User: How does this nanobody sit on its target, acyl-[acyl-carrier-protein]--UDP-N-acetylglucosamine O-acyltransferase from Rickettsia conorii?

Target: MKKLFRSYDTALELEPNEPVIYFNKGNIYFNIEEYELAIKMYNKTIQLNPDDFKAYVNKGIVLGILKKYNLALKAFDAALKLNINDYKAHLNKGLTLEKSGKYDLSLESYNKALELEPNDFETQAQIQAILDMQKAK

Starting nanobody: QVQLQESGGGLVQAGGSLRLSCVASGRISSDDVMVWFRQAPGKERKFVAAIRYRSTIYAESVKGRFTISRDNAKNTVHLQMNSLKPEDTAVYYCHSTGYGGRRSYWGKGTQVTVSS

The predicted pose of the binder on its target:
Amino acid sequence: MKKLFRSYDTALELEPNEPVIYFNKGNIYFNIEEYELAIKMYNKTIQLNPDDFKAYVNKGIVLGILKKYNLALKAFDAALKLNINDYKAHLNKGLTLEKSGKYDLSLESYNKALELEPNDFETQAQIQAILDMQKAK
Amino acid sequence: QVQLQESGGGLVQAGGSLRLSCVASGRISSDDVMVWFRQAPGKERKFVAAIRYRSTIYAESVKGRFTISRDNAKNTVHLQMNSLKPEDTAVYYCHSTGYGGRRSYWGKGTQVTVSS
Repeated sequence: MKKLFRSYDTALELEPNEPVIYFNKGNIYFNIEEYELAIKMYNKTIQLNPDDFKAYVNKGIVLGILKKYNLALKAFDAALKLNINDYKAHLNKGLTLEKSGKYDLSLESYNKALELEPNDFETQAQIQAILDMQKAK
Repeated sequence: QVQLQESGGGLVQAGGSLRLSCVASGRISSDDVMVWFRQAPGKERKFVAAIRYRSTIYAESVKGRFTISRDNAKNTVHLQMNSLKPEDTAVYYCHSTGYGGRRSYWGKGTQVTVSS
């Protein structure tokens, strides 16, 4: 882990405004559950490249983990403005809406994800969980 | 880092039962989907069953015979296989997935052989 950070820091000495380096550091911070640092790195990625829809997606995922649902939805919507066909954005928007209790909107986003990846058993299981919860009412 | 380990496979007569277990050696999010796949020799890997929270989905070929369950306290997923048929013979793989594949882990598989 420290060896990988040192390699990115060395690369930043050569190219201090390269957005992919910050994106990769953000992913490392995400993987070690340093979520605030991950968000800082994704924000720097977006500052340097505002069209990087993947940085918005990853930021939204971290915000959802932190239960900052409105901010997560804003990030996913920004990603979808740049790429309407991003499966991960639709899927994780659906998860965020579900955890916010907005079940009809969640199903809509999950169905968009399933249109993009029809054999995705993760999305099917997520839809089934909402349907089961709605029947128990 | 999550490692998944399957167990409970073996040789069984047609009509018999087996119970597979999959133990995770790391943190699995409660939001993650746990899945069983199987792969017969020379065939592609096929979906068997999935569970999220308490909600389950099954491949049509195993509905009514197989039951997937999850014990979050033990980081374990089970597949109860009843009324086994020779066509159920395969290596069974446990899989954990979440965040659109961002967290995706595979087990090494356990062999199930059903003799006629």

Model: Every verdict on binding is a prediction from a modelled interface, so structures and outcomes alike are computed, not measured. Numbering runs sequentially along each chain, without an antibody scheme.

The nanobody lies across target helices. Its framework residues F37 and F47, with I57 of CDR2, rest on target F121. Also in CDR2, R52 forms a salt bridge with target E98. In CDR1, V33 covers target E122 and A125, while D31 pairs with target K99. CDR3 stretches from target E122 to a hydrophobic patch formed by target F30, I61 and I65.

User: What do T97S, G98L and Y99F do together in CDR3?

Model: Predicted affinity is higher, making this the running best. S97 keeps threonine's hydrogen bond to target E122 and adds a backbone one. L98 has no stable contact, where glycine grazed that glutamate. F99 lies against target F30 and I65 instead of I61 and I65, and shedding a hydroxyl may suit this oily patch. Elsewhere, binder R52, R102 and R103 gain contacts, while D31 loses its salt bridge. No single mutation can be credited.

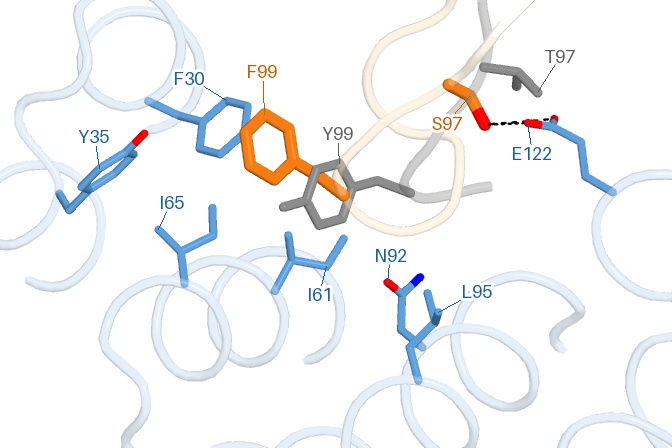
Y99F and T97S, with old side chains gray, new ones orange and target residues, including F30, I65 and E122, blue. These views use one predicted model apiece and draw its polar contacts as dashes; the text goes by what most predictions agree on, which may be fewer bonds.

User: What about R27A in CDR1 with R103D in CDR3?

Model: That pair gives much lower predicted affinity and is dropped. R27 had a salt bridge with target E33, and R103 hydrogen-bonded to target N31; neither replacement holds a contact. Binder F99 also leaves target F30, and R102 loses its bonds to target N27 and Y42, suggesting that this whole edge loosens.

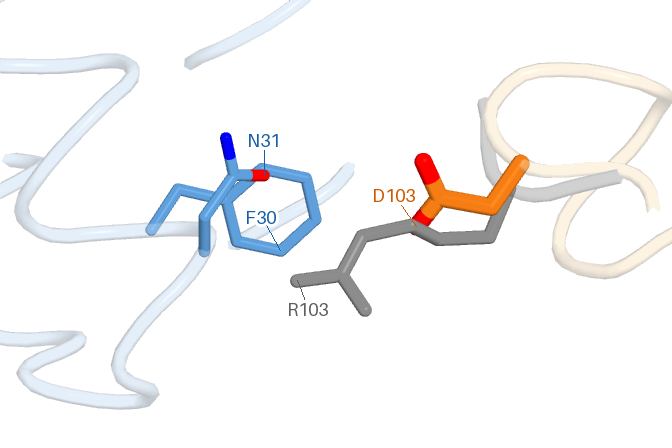
R103D beside target F30 and N31.

User: And S55E in CDR2, with G100D and R102F in CDR3?

Model: Predicted affinity is far lower, so the running best stands. S55 hydrogen-bonded to target D132, G100 brushed target L91, N92 and L95, and R102 bonded to target N27 and Y42. The variant cannot be placed reliably, leaving its new contacts unknown.

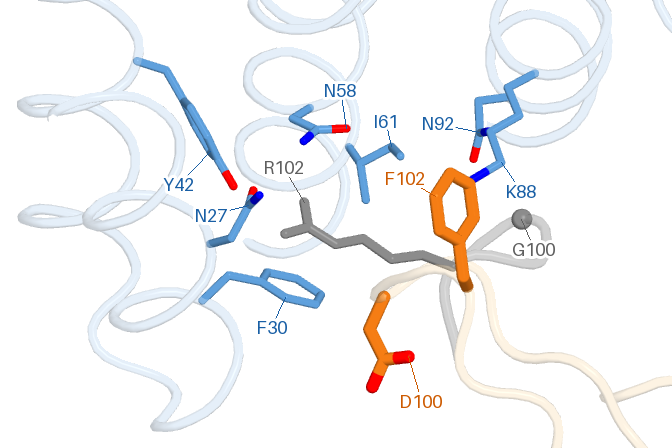
R102F and G100D laid onto the earlier pose, near target N27, F30, Y42 and N92.

User: What does R54D do in CDR2?

Model: It leaves predicted affinity about the same and is not kept. Neither side chain engages the target steadily, which may be why reversing the charge is tolerated. Binder D31 regains its salt bridge with target K99, to no evident benefit.

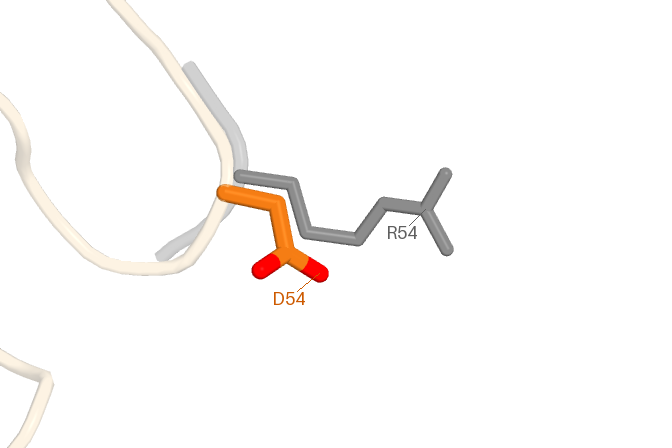
R54D, with no target residue near enough to draw.

User: How about R27K?

Model: Predicted affinity is essentially unchanged, and R27 stays. Lysine preserves the salt bridge with target E33, so either positive side chain seems to serve.

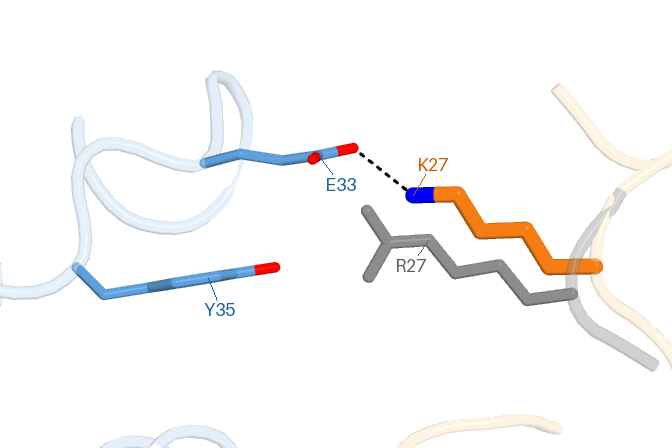
R27K beside target E33 and Y35.

User: What happens with S55L and G100K?

Model: This round yields much lower predicted affinity, and neither is kept. No dependable pose emerges to show what replaces serine's bond to target D132 or glycine's light contacts. Both variants that enlarge these two residues fare badly, hinting at limited room, though the positions are never tested separately.

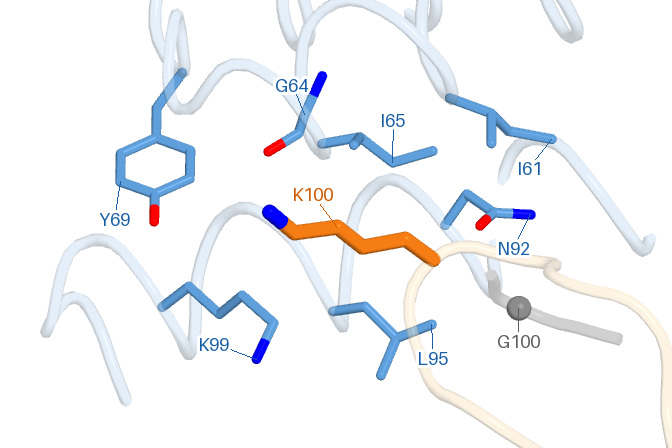
G100K laid onto the earlier pose, near target I65, N92, L95 and K99.

User: And V33N in CDR1?

Model: Predicted affinity is far lower, so valine stays. It nestles against target E122, A125 and Q126, whereas asparagine makes a hydrogen bond to the E122 backbone. That bond apparently cannot replace the packing, even with binder D31 and Y53 gaining contacts.

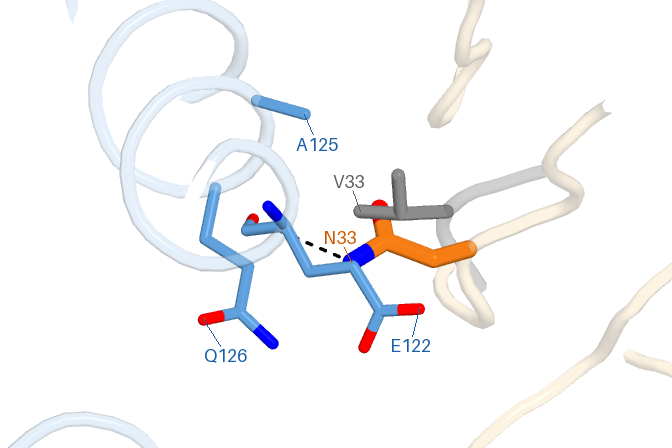
V33N beside target E122, A125 and Q126.

User: What comes of Y53R in CDR2 with R103F?

Model: The pair has higher predicted affinity and becomes the running best. Y53 only skimmed target A129, and R53 finds no steady partner in this model. F103 trades arginine's hydrogen bonds to target N31 for packing against target F30 and N31. Binder F99 adds target I61, while R102 shifts its bonding from target N27 and Y42 to N31. The aromatic contact is a plausible cause, but it is not isolated.

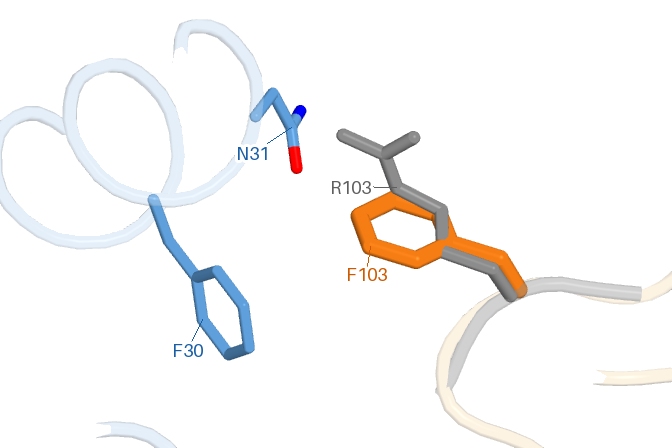
R103F beside target F30 and N31.

User: What about R102L next door?

Model: Predicted affinity is lower, and R102 remains. Leucine still touches target F30 and adds I61, but cannot hydrogen-bond to target N31. Arginine's polar tip seems worth more than the extra packing.

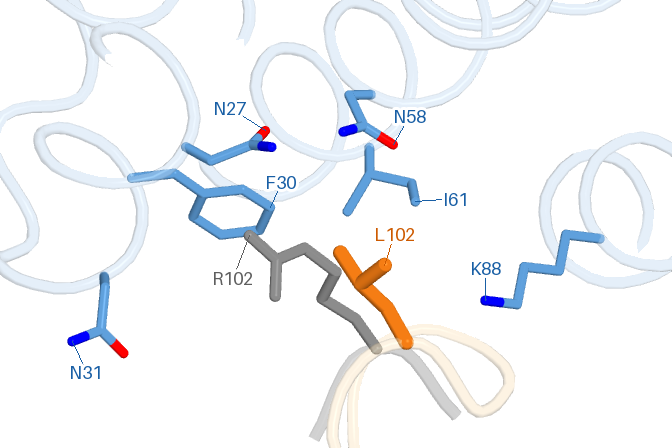
R102L among target residues including F30, N31 and I61.

User: And S97D?

Model: There is little change in predicted affinity, so serine stays. Its hydrogen bond to target E122 gives way to a backbone bond and packing, and binder F99 and R102 gain hydrogen bonds. Repulsion between the aspartate and target E122 may offset those gains.

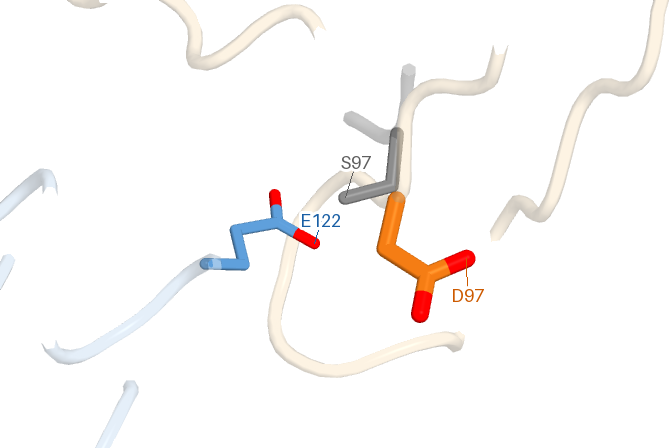
S97D beside target E122.

User: What does V35T do in CDR1?

Model: Predicted affinity holds about level, and the mutation is set aside. Valine has no lasting contact and threonine merely grazes target E122, so little changes at the interface.

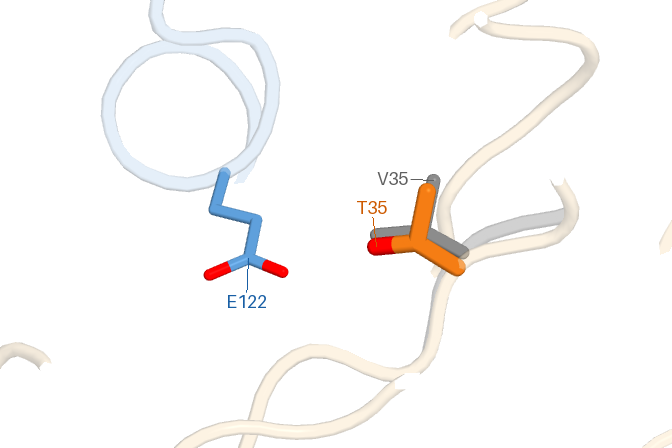
V35T beside target E122.

User: How does V33M fare?

Model: Much lower predicted affinity leaves the running best in place. Methionine keeps target E122 but loses A125 and Q126. Binder R27, I57 and F103 also lose contacts with target E33, F121 and N31, respectively, so the longer side chain may nudge the nanobody out of position.

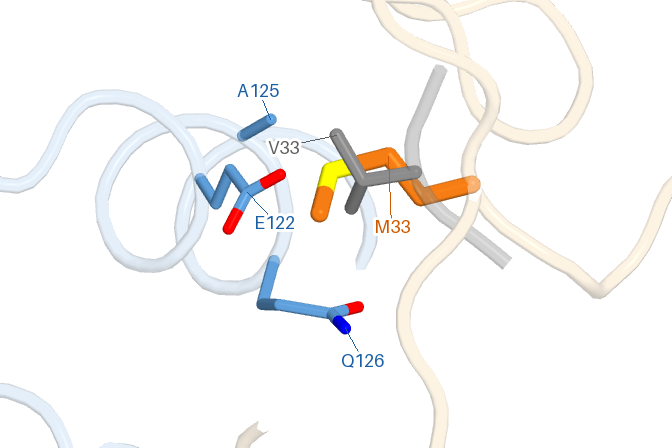
V33M beside target E122, A125 and Q126.

User: What about R52Y in CDR2?

Model: Predicted affinity is higher, and this is the new running best. Arginine had a salt bridge with target E98, a hydrogen bond to Q126 and packing against Q126 and A129. Tyrosine hydrogen-bonds to target E98 and lies against E98, A125, Q126 and A129. Its ring probably fills this surface better while keeping a polar link. Binder F99 gains contacts with target N92 and L95, and D31 leans on target K99, though V33 leaves target A125.

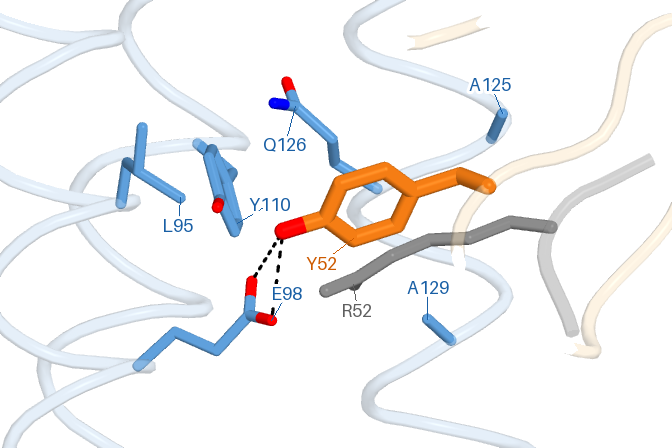
R52Y among target residues including E98, A125, Q126 and A129.

User: And R53Y, F99Y and F103I together?

Model: They make predicted affinity far lower and are discarded. In the running best, R53 now forms a salt bridge with target E98, and both phenylalanines touch target F30. The mutations remove a charge, add a hydroxyl and remove a ring, but without a trustworthy pose, contacts cannot show which matters.

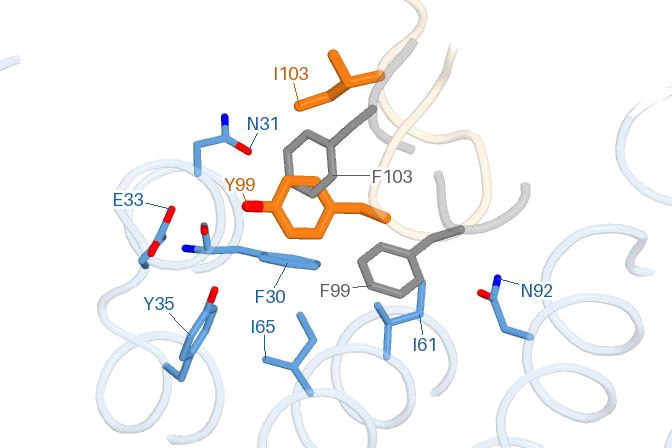
F99Y and F103I laid onto the earlier pose, near target F30, N31, I61 and I65.

User: What do D31S, V33I and S97Y do?

Model: Predicted affinity is much lower, so none carries forward. S31 loses aspartate's salt bridge with target K99, I33 loses valine's contact with target Q126, and Y97 presses against target E122 without serine's hydrogen bond. Binder F99 also leaves target L95. New contacts from binder R27, V35 and H95 evidently do not compensate, and no one mutation can be blamed.

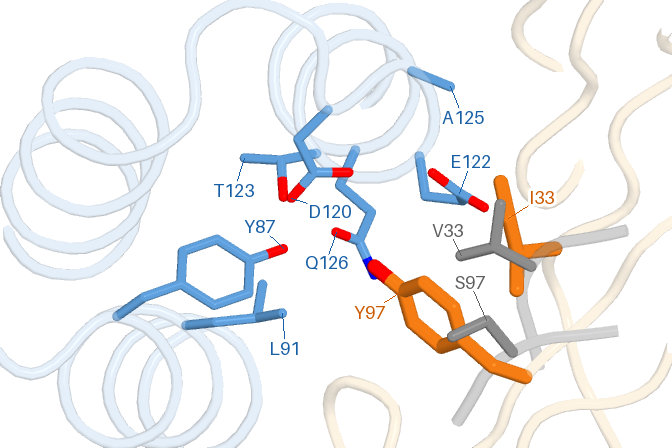
S97Y and V33I near target residues including Y87, E122 and Q126.

User: Which design is best overall?

Model: The one carrying R52Y, Y53R, T97S, G98L, Y99F and R103F. Its predicted affinity is far higher than the starting design's, and its interface is modelled with confidence.

Final nanobody: QVQLQESGGGLVQAGGSLRLSCVASGRISSDDVMVWFRQAPGKERKFVAAIYRRSTIYAESVKGRFTISRDNAKNTVHLQMNSLKPEDTAVYYCHSSLFGGRFSYWGKGTQVTVSS

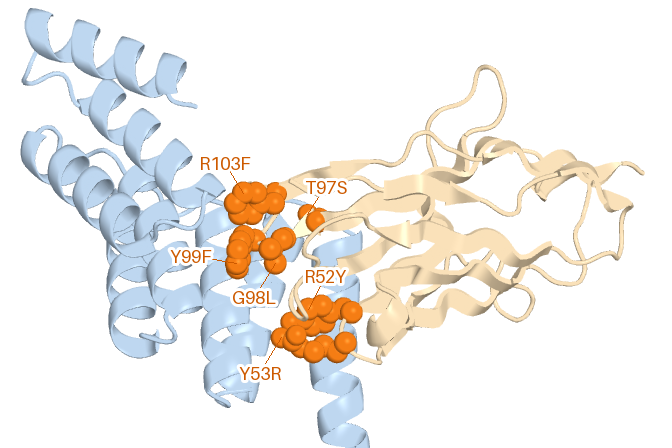
The final complex, with the target pale blue, the binder pale orange and side chains that differ from the start as orange spheres.

User: What does this target want from a binder?

Model: The predictions favor aromatic packing supported by polar bonds. Binder F99 and F103 cover the patch around target F30, with R102 bonding to target N31. Binder F37, F47 and I57 surround target F121, though they are never varied. Binder Y52 supplies a ring and a hydrogen bond at target E98, where R53 adds a complementary charge.

Around target E122, the predictions favor compact binder residues: valine at 33 and a hydrogen-bonding residue such as serine at 97. They disfavor a polar or longer side chain at 33, leucine at 102 and, on the weaker evidence of combined mutations, enlarging S55 and G100 or losing the contacts at 27 and 103.